Designing a minibinder against a bacterial TlpA family protein

The target is a bacterial protein disulfide reductase of the TlpA family. The binding site is mostly loops, bordered by helix and strand, and offers exposed backbone, aromatic rings and several acidic side chains.

Target sequence: MKRVANGVLKKLLTCCILTVLLRGTSMPAQSCSTESDPATRTKVGTQMPAFTVTDSDGKTFSLKSQRGKVVVLNFWATWCGPCKYEIPRLEKEIWQRYKSDPNFVMMAIAREQTDKEIVPFQKSSHFSYPIASDPKRSTYGLFAESGIPRSYVVDGDGKILFQTVGYCEGDFDHMKAEIEQALQKPHK

Starting 64-residue binder: QDIEEVKYTLTKISDDKYIAEIKIKYKDGSIKYMAYPNATKEEIVKFLEERGLLEVAKEVEKVQ

Backbone model:
């Protein structure tokens, strides 16, 4: 009968040393984005696929009619946990900031869902940026095979300035910087 | 980009389809969250293998 609890020296070592070794107090905003996602069909620097959707208010949104404007697209779904991390930031840091700028448009497109699903969700989740359904994936499929959330920033010429798959805080901060820069630069 | 850890949650939606939610922690401390709807185990395994996550892919293959 020997429970060898030689824990006294190890307790002191574990308690004092490993939890407080902070050399730097700040880390820069870190990006996890790569463009090497195999499911992505689009590339930064190329023309965004043309599409038309009907938003939840019955208004037609066509990418072609948005020439001269900075366009932000978001692909999401109501059941998507990672998408829900993005919603408050999309609302506060992008939509509320830029919704009154005549050179800014935003559309969040719900893949494989209908207005019956997304309209009640928007209401209960208290966000106000424009949403559209894509029940057959006909719009989403132009951009990717799978994976959400996805975000795009497109310039006034229809060129993709930024794209990402998934949610990462650093990628979101880069998207914000892309939008701000695109809105401040003269359209050429 | 060097991956430190991957966690996943599979939610079964039909006989062979899942919603996969994936959390990737990178060695630089950054974290990416993503979801794959209507995915088969085979599609999820392929995603993991393409990123060099072979041990996690083998775990997913065993999920009933």
């Amino acid at each position: 009968m020997k429970r060898v609890a030689n824990g006294v020296l190890k307790k002191l070592l574990t308690c004092c040393i490993l939890t407080v070794l902070l050399r730097g107090t700040s880390m820069p905003a870190q990006s996890c984005s790569t463009e090497s996602d195999p499911a992505t069909r689009t590339k930064v620097g190329t023309q965004m696929p043309a599409f038309t959707v009907t938003d939840s208010d019955g208004k037609t949104f066509s990418l072609k009619s948005q020439r001269g404007k900075v366009v932000v697209l978001n692909f999401w779904a109501t059941w998507c946990g990672p998408c829900k991390y993005e919603i408050p930031r999309l609302e506060k840091e992008i939509w509320q900031r830029y919704k009154s700028d005549p050179n800014f448009v935003m559309m969040a497109i719900a893949r494989e869902q209908t207005d019956k699903e997304i309209v009640p969700f928007q209401k209960s989740s208290h966000f106000s940026y424009p949403i559209a359904s894509d029940p057959k994936r006909s719009t989403y499929g132009l951009f990717a095979e799978s994976g959400i959330p996805r975000s795009y920033v497109v310039d006034g010429d229809g060129k993709i300035l930024f794209q990402t798959v998934g949610y990462c805080e650093g990628d979101f901060d880069h998207m914000k910087a892309e939008i701000e820069q695109a809105l401040q630069k003269p359209h050429k | 980009q060097d991956i430190e850890e991957v966690k996943y949650t599979l939610t079964k939606i039909s006989d062979d389809k899942y919603i996969a939610e994936i959390k990737i922690k990178y060695k630089d401390g950054s974290i990416k969250y993503m979801a794959y709807p209507n995915a088969t185990k085979e599609e999820i395994v392929k995603f993991l293998e393409e990123r060099g996550l072979l041990e996690v892919a083998k775990e997913v293959e065993k999920v009933q």

All structures and binding effects here come from computation, not measurement.

At the start, the binder's third strand makes backbone hydrogen bonds from Tyr33 to target Tyr167 and from Ala35 to target Ile148. Binder Ile19 and Pro37 rest against target Trp79. Each mutant is made from the current lead, meaning the best design so far, and compared with it.

1. Is D28Y+S30T+I31R predicted to be the better binder? No, it is predicted to be worse. Binder Tyr28, in a loop, trades a hydrogen bond with target Gln30 for bonds to the backbone of target Ser31 and Cys32. On the binder's third strand, Thr30 only grazes target Gln30 and Cys32, where serine had packed, and position 31 stays peripheral. Binder Met34 and Asn38 also lose contacts. Looser packing may be the cost, but no single change can be blamed.

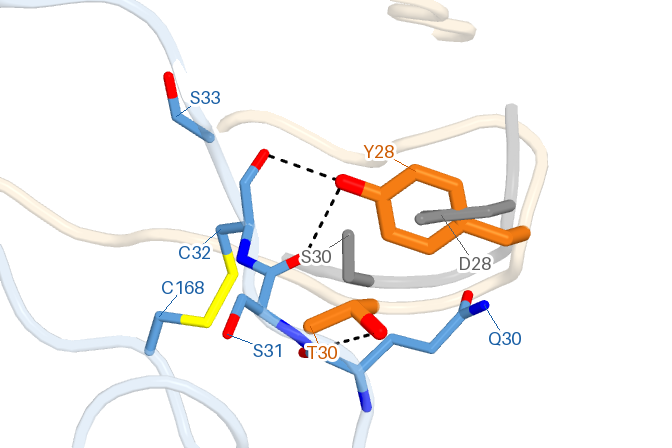
S30T and D28Y near target Gln30, Ser31 and Cys32, with old side chains gray, new ones orange and target residues blue. Each close-up shows one of several predicted models, with close polar atoms joined by dashes; the text follows the consensus of the predictions, so the two can differ.

2. Should E21D be considered a gain-of-binding mutant? No, its predicted effect is neutral. Binder Glu21, on the second strand, touches target Pro82 and hydrogen-bonds to the backbone of target Gly81. The shorter aspartate keeps the packing and the negative charge but loses the bond, which therefore seems dispensable.

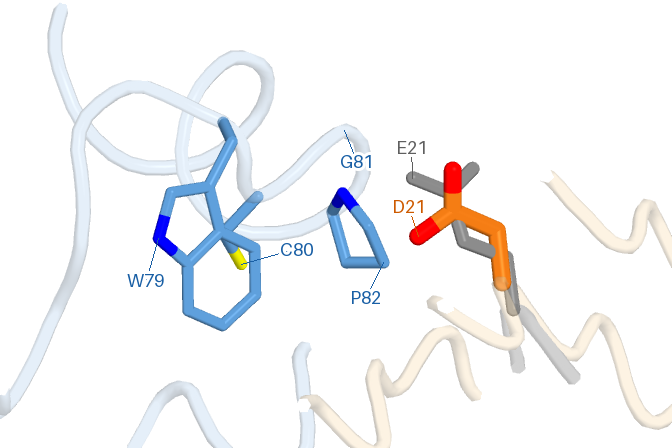
E21D beside target Gly81 and Pro82.

3. Would G29I bind less well than the current lead? Yes, it is predicted to bind far less well. Binder Gly29, at the start of the third strand, only brushes target Gln30, and isoleucine finds no lasting contact. Binder Lys32 gains a salt bridge to target Asp171, while binder Asn38 loses its bond to target Glu112. These contacts hardly explain so large a drop; the backbone here may need glycine's flexibility.

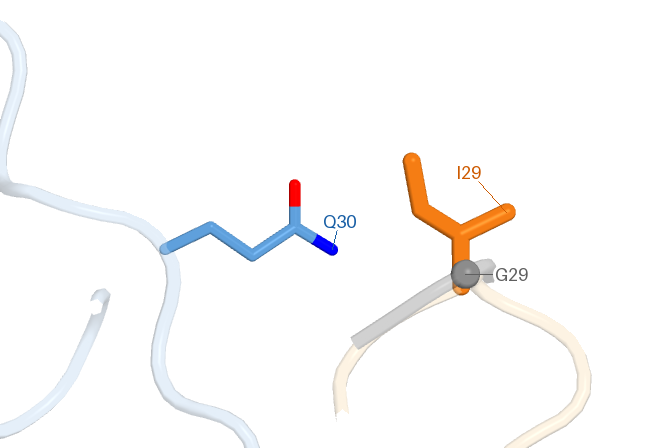
G29I beside target Gln30.

4. Is E21F+Y26R+R51N predicted to improve on the current lead? No, it comes out far worse. Binder Phe21 lies against target Trp79 and Pro82 but lacks the acid's charge and hydrogen bond. On the second strand, binder Arg26 gives up tyrosine's packing with target Cys32, and in the helix, binder Asn51 loses the salt bridge to target Asp37. The binder shifts, and any of these losses could contribute.

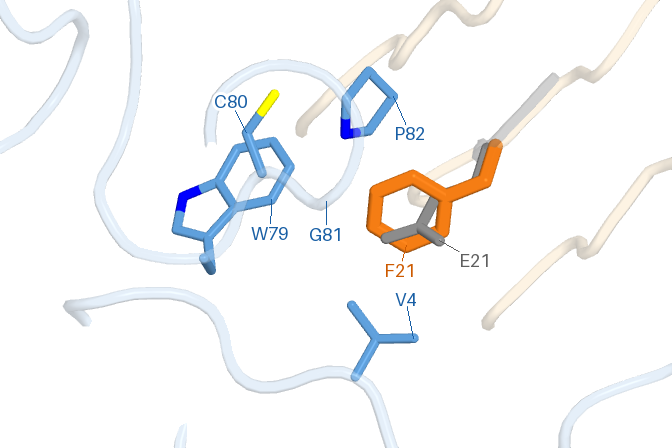
E21F near target Trp79, Gly81 and Pro82, with the old binder overlaid on the new pose.

5. Should D28N count as a gain in binding? Yes, a gain is predicted, and this mutant becomes the current lead. Binder Asp28 touched target Gln30 and bonded to it through its own backbone; Asn28 instead bonds to the backbone of target Ser31. A small, neutral amide may suit this loop. Tyrosine reached the same backbone in mutant 1 without an overall gain, though it is bulkier and came with other changes.

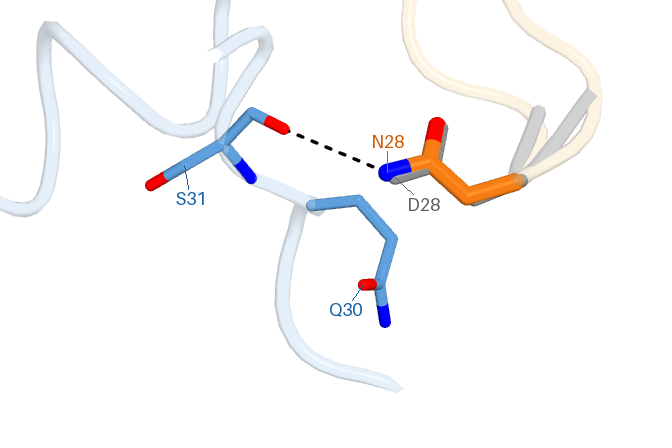
D28N near target Gln30 and Ser31, with the old binder overlaid on the new pose.

6. Would Q1M+S30A+K32R bind less well than the current lead? No, it is expected to bind about as well, and the lead stays. Binder Arg32, on the third strand, keeps lysine's contact with target Cys32 and its bond to the backbone of target Val165, adding one to the Cys32 backbone. Binder Ala30 packs as serine did, and the terminal Met1 merely skims target Glu35.

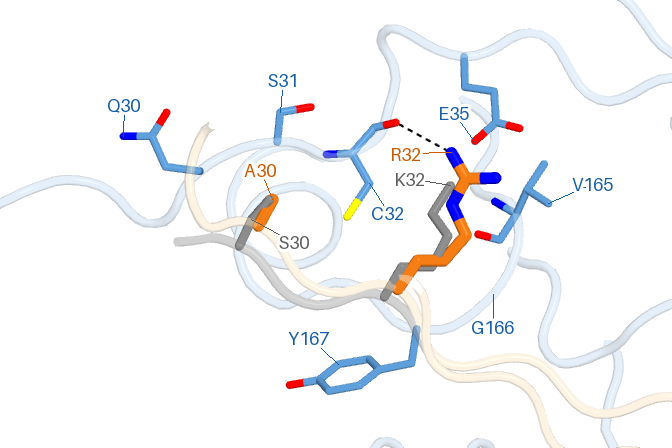
K32R and S30A near target Gln30, Cys32 and Val165.

7. Is S30A alone predicted to be the better binder? No, it is predicted to be comparable and is not kept. At binder position 30, alanine and serine both fit against target Gln30 and Cys32, suggesting that small size matters more than the hydroxyl in this lead.

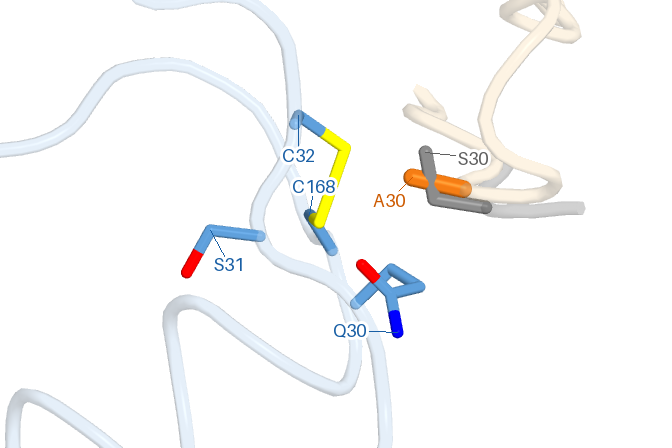
S30A beside target Gln30, Ser31 and Cys32.

8. Should V6T+K32R+Y33R be considered a gain-of-binding mutant? Yes, it gains predicted binding and becomes the current lead. Binder Arg32 keeps lysine's contacts and adds a salt bridge to target Asp171 and a bond to the backbone of target Ser33. Binder Arg33 preserves tyrosine's backbone pairing and its packing with target Pro82 and Tyr85, and adds a hydrogen bond to Tyr85. Binder Thr6 makes no steady contact. In the binder's helix, Lys46 now pairs with target Glu145, and Phe47 meets target Glu145 and Ser146. Arginine's reach and charge plausibly suit this acidic surface, but no change is isolated, and K32R brought no net gain in mutant 6.

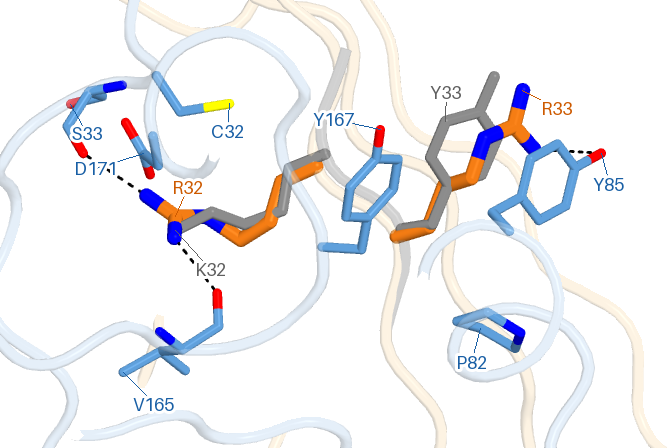
K32R and Y33R among target Ser33, Tyr85, Val165, Tyr167 and Asp171.

9. Would D2R+Y26F+S30N bind less well than the current lead? Yes, far less well in the prediction. Binder Phe26 still lies against target Cys32 and Ser33 but, lacking a hydroxyl, loses the bond to target Glu35. Binder Asn30 makes more contacts than serine, reaching target Cys168, while binder position 2 stays off the interface. The pose moves, breaking the bonds to target Tyr85 and Glu145. Either the missing hydroxyl or the larger residue 30 may contribute.

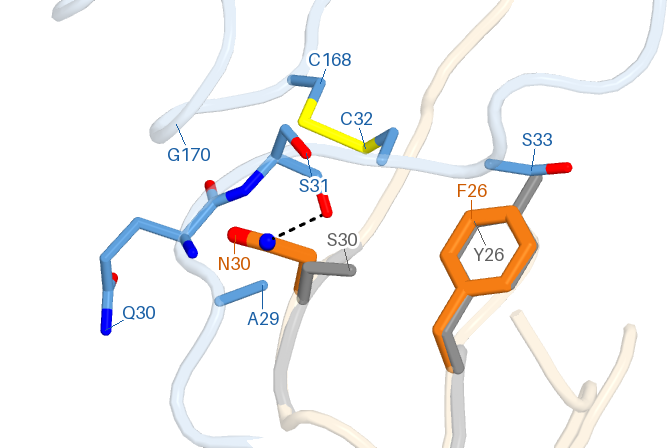
S30N and Y26F near target Gln30, Cys32, Ser33 and Cys168, with the old binder overlaid on the new pose.

10. Is R32Y predicted to be the better binder? No, it is predicted to be far worse. Binder Arg32 linked target Asp171 with the backbone of target Ser33 and Val165. Tyrosine instead settles against target Pro82, Tyr85 and Tyr167 as the binder repositions. A ring apparently cannot replace a flexible, positive hydrogen-bond donor here.

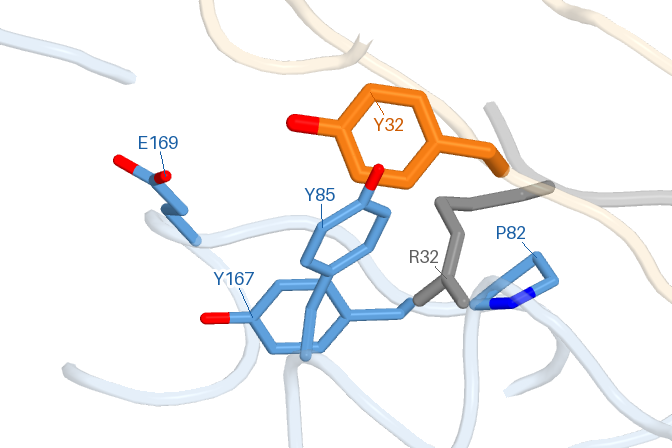
R32Y near target Pro82, Tyr85 and Tyr167, with the old binder overlaid on the new pose.

11. Should E21Y count as a gain in binding? No, a large loss is predicted. Binder Glu21 sat against target Gly81 and Pro82, but the mutant cannot be placed reliably, so its contacts are unknown. Added bulk or lost charge could be responsible.

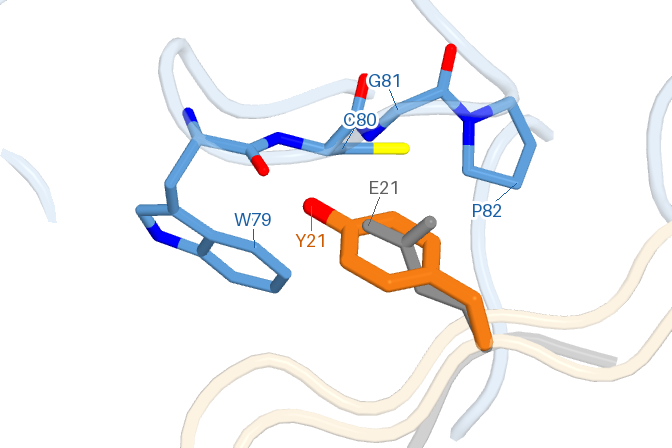
E21Y near target Gly81 and Pro82, with the mutant overlaid on the earlier design's pose.

12. Would Y26F+R32S+A35L bind less well than the current lead? Yes, it is expected to bind far less well, and no trustworthy arrangement emerges. The changes remove the binder groups that bonded to target Glu35 and Asp171. Leucine may also crowd the spot where binder Ala35 nestles against target Pro82 and pairs with target Ile148. These effects cannot be separated.

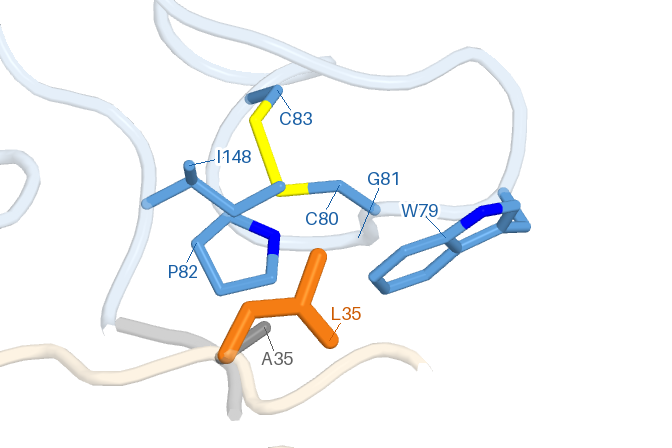
A35L near target Pro82 and Ile148, with the mutant overlaid on the earlier design's pose.

13. Is K46S predicted to improve on the current lead? No, it comes out comparable and is not kept. Serine removes the salt bridge from binder Lys46 to target Glu145 and makes no steady contact. That bridge seems to add little, as is common for surface ion pairs competing with water.

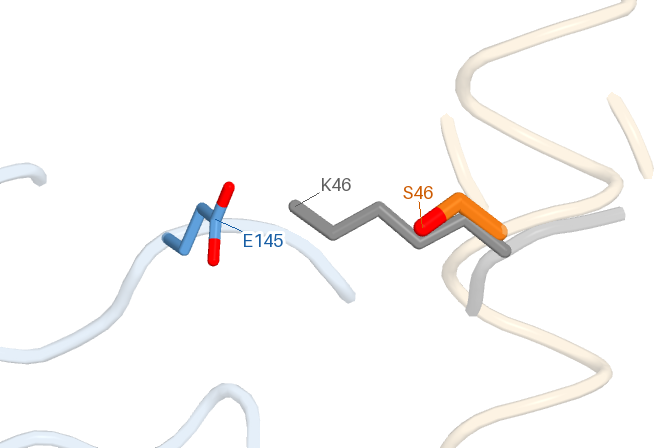
K46S beside target Glu145.

14. Should Y26R be considered a gain-of-binding mutant? No, it loses predicted binding. Binder Arg26 replaces tyrosine's hydrogen bond to target Glu35 with a salt bridge and still touches target Ser33. However, binder residues 26, 30 and 32 all stop packing against target Cys32. The ring probably supports that cluster in a way the new charge pair cannot.

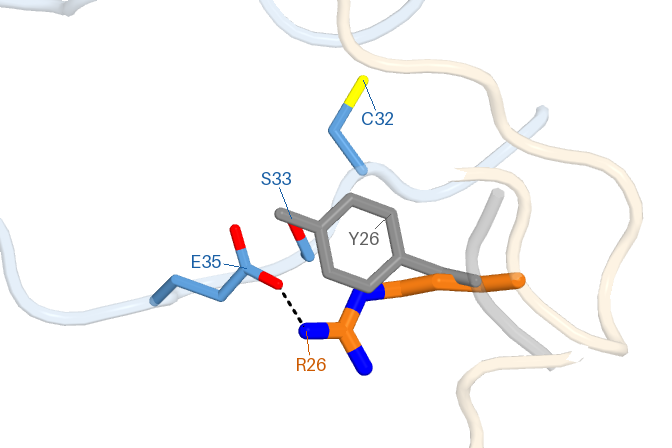
Y26R beside target Cys32, Ser33 and Glu35.

15. Would E21Q bind less well than the current lead? Yes, it is predicted to bind far less well, with no dependable placement. Glutamine is about the size of binder Glu21 but uncharged. Since aspartate was tolerated in an earlier lead and every neutral replacement fared badly, negative charge appears important. Glutamate's contacts with target Gly81 and Pro82 do not reveal why.

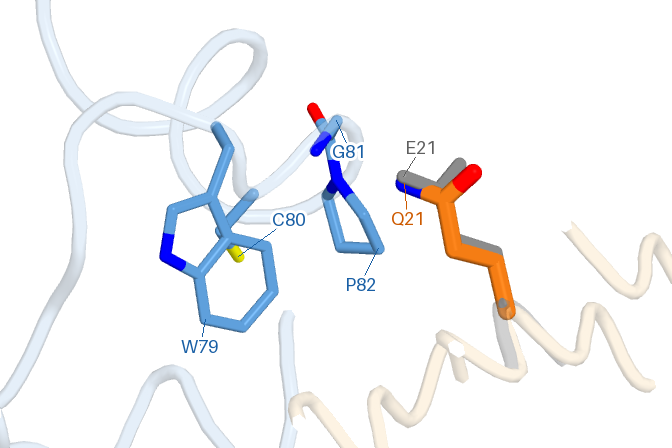
E21Q near target Gly81 and Pro82, with the mutant overlaid on the earlier design's pose.

16. Is S30R predicted to be the better binder? No, it is predicted to be far worse. Binder Arg30 still touches target Cys32 but loses serine's packing with target Gln30 and its bond to the backbone of target Ser31. Binder Asn28 also lets go of that backbone. Arginine is probably too large to lie close to this loop.

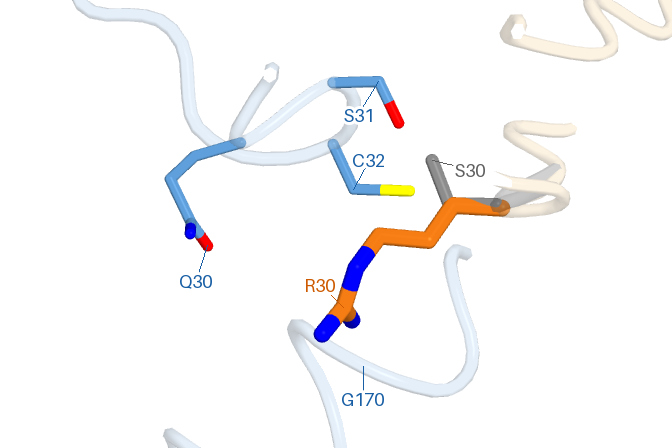
S30R near target Gln30, Ser31 and Cys32, with the old binder overlaid on the new pose.

The best design overall is mutant 8, carrying V6T+D28N+K32R+Y33R. It is predicted to bind far better than the start, and its interface is modelled with confidence.

Final sequence: QDIEETKYTLTKISDDKYIAEIKIKYKNGSIRRMAYPNATKEEIVKFLEERGLLEVAKEVEKVQ

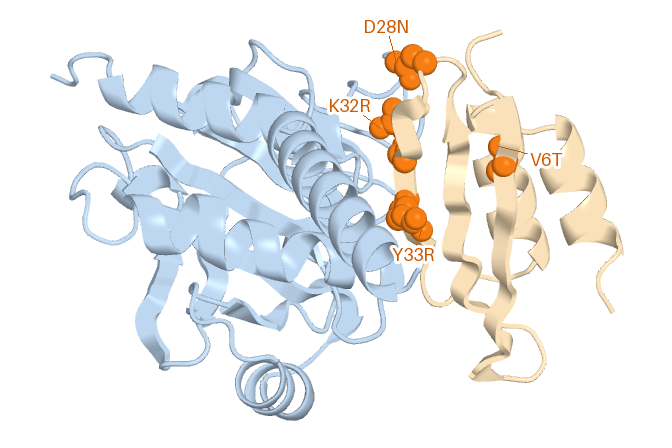
The final complex, with the target pale blue, the binder pale orange and side chains that differ from the start as orange spheres.

The predictions favor a binder strand that pairs with the backbone of target Tyr167 and Ile148. On that strand they favor arginines at 32 and 33 together, reaching target Asp171 and Tyr85, with glycine at 29, a small residue at 30 and probably alanine at 35. The target loop from Gln30 to Glu35 is best met by binder Asn28 and Tyr26, and binder position 21 calls for an acid beside target Pro82. Binder Ile19 and Pro37 cover target Trp79 but are untested, while binder Lys46 appears optional. The changes to avoid are neutral residues at 21, arginine at 26, bulk at 29 or 30, and an aromatic ring at 32.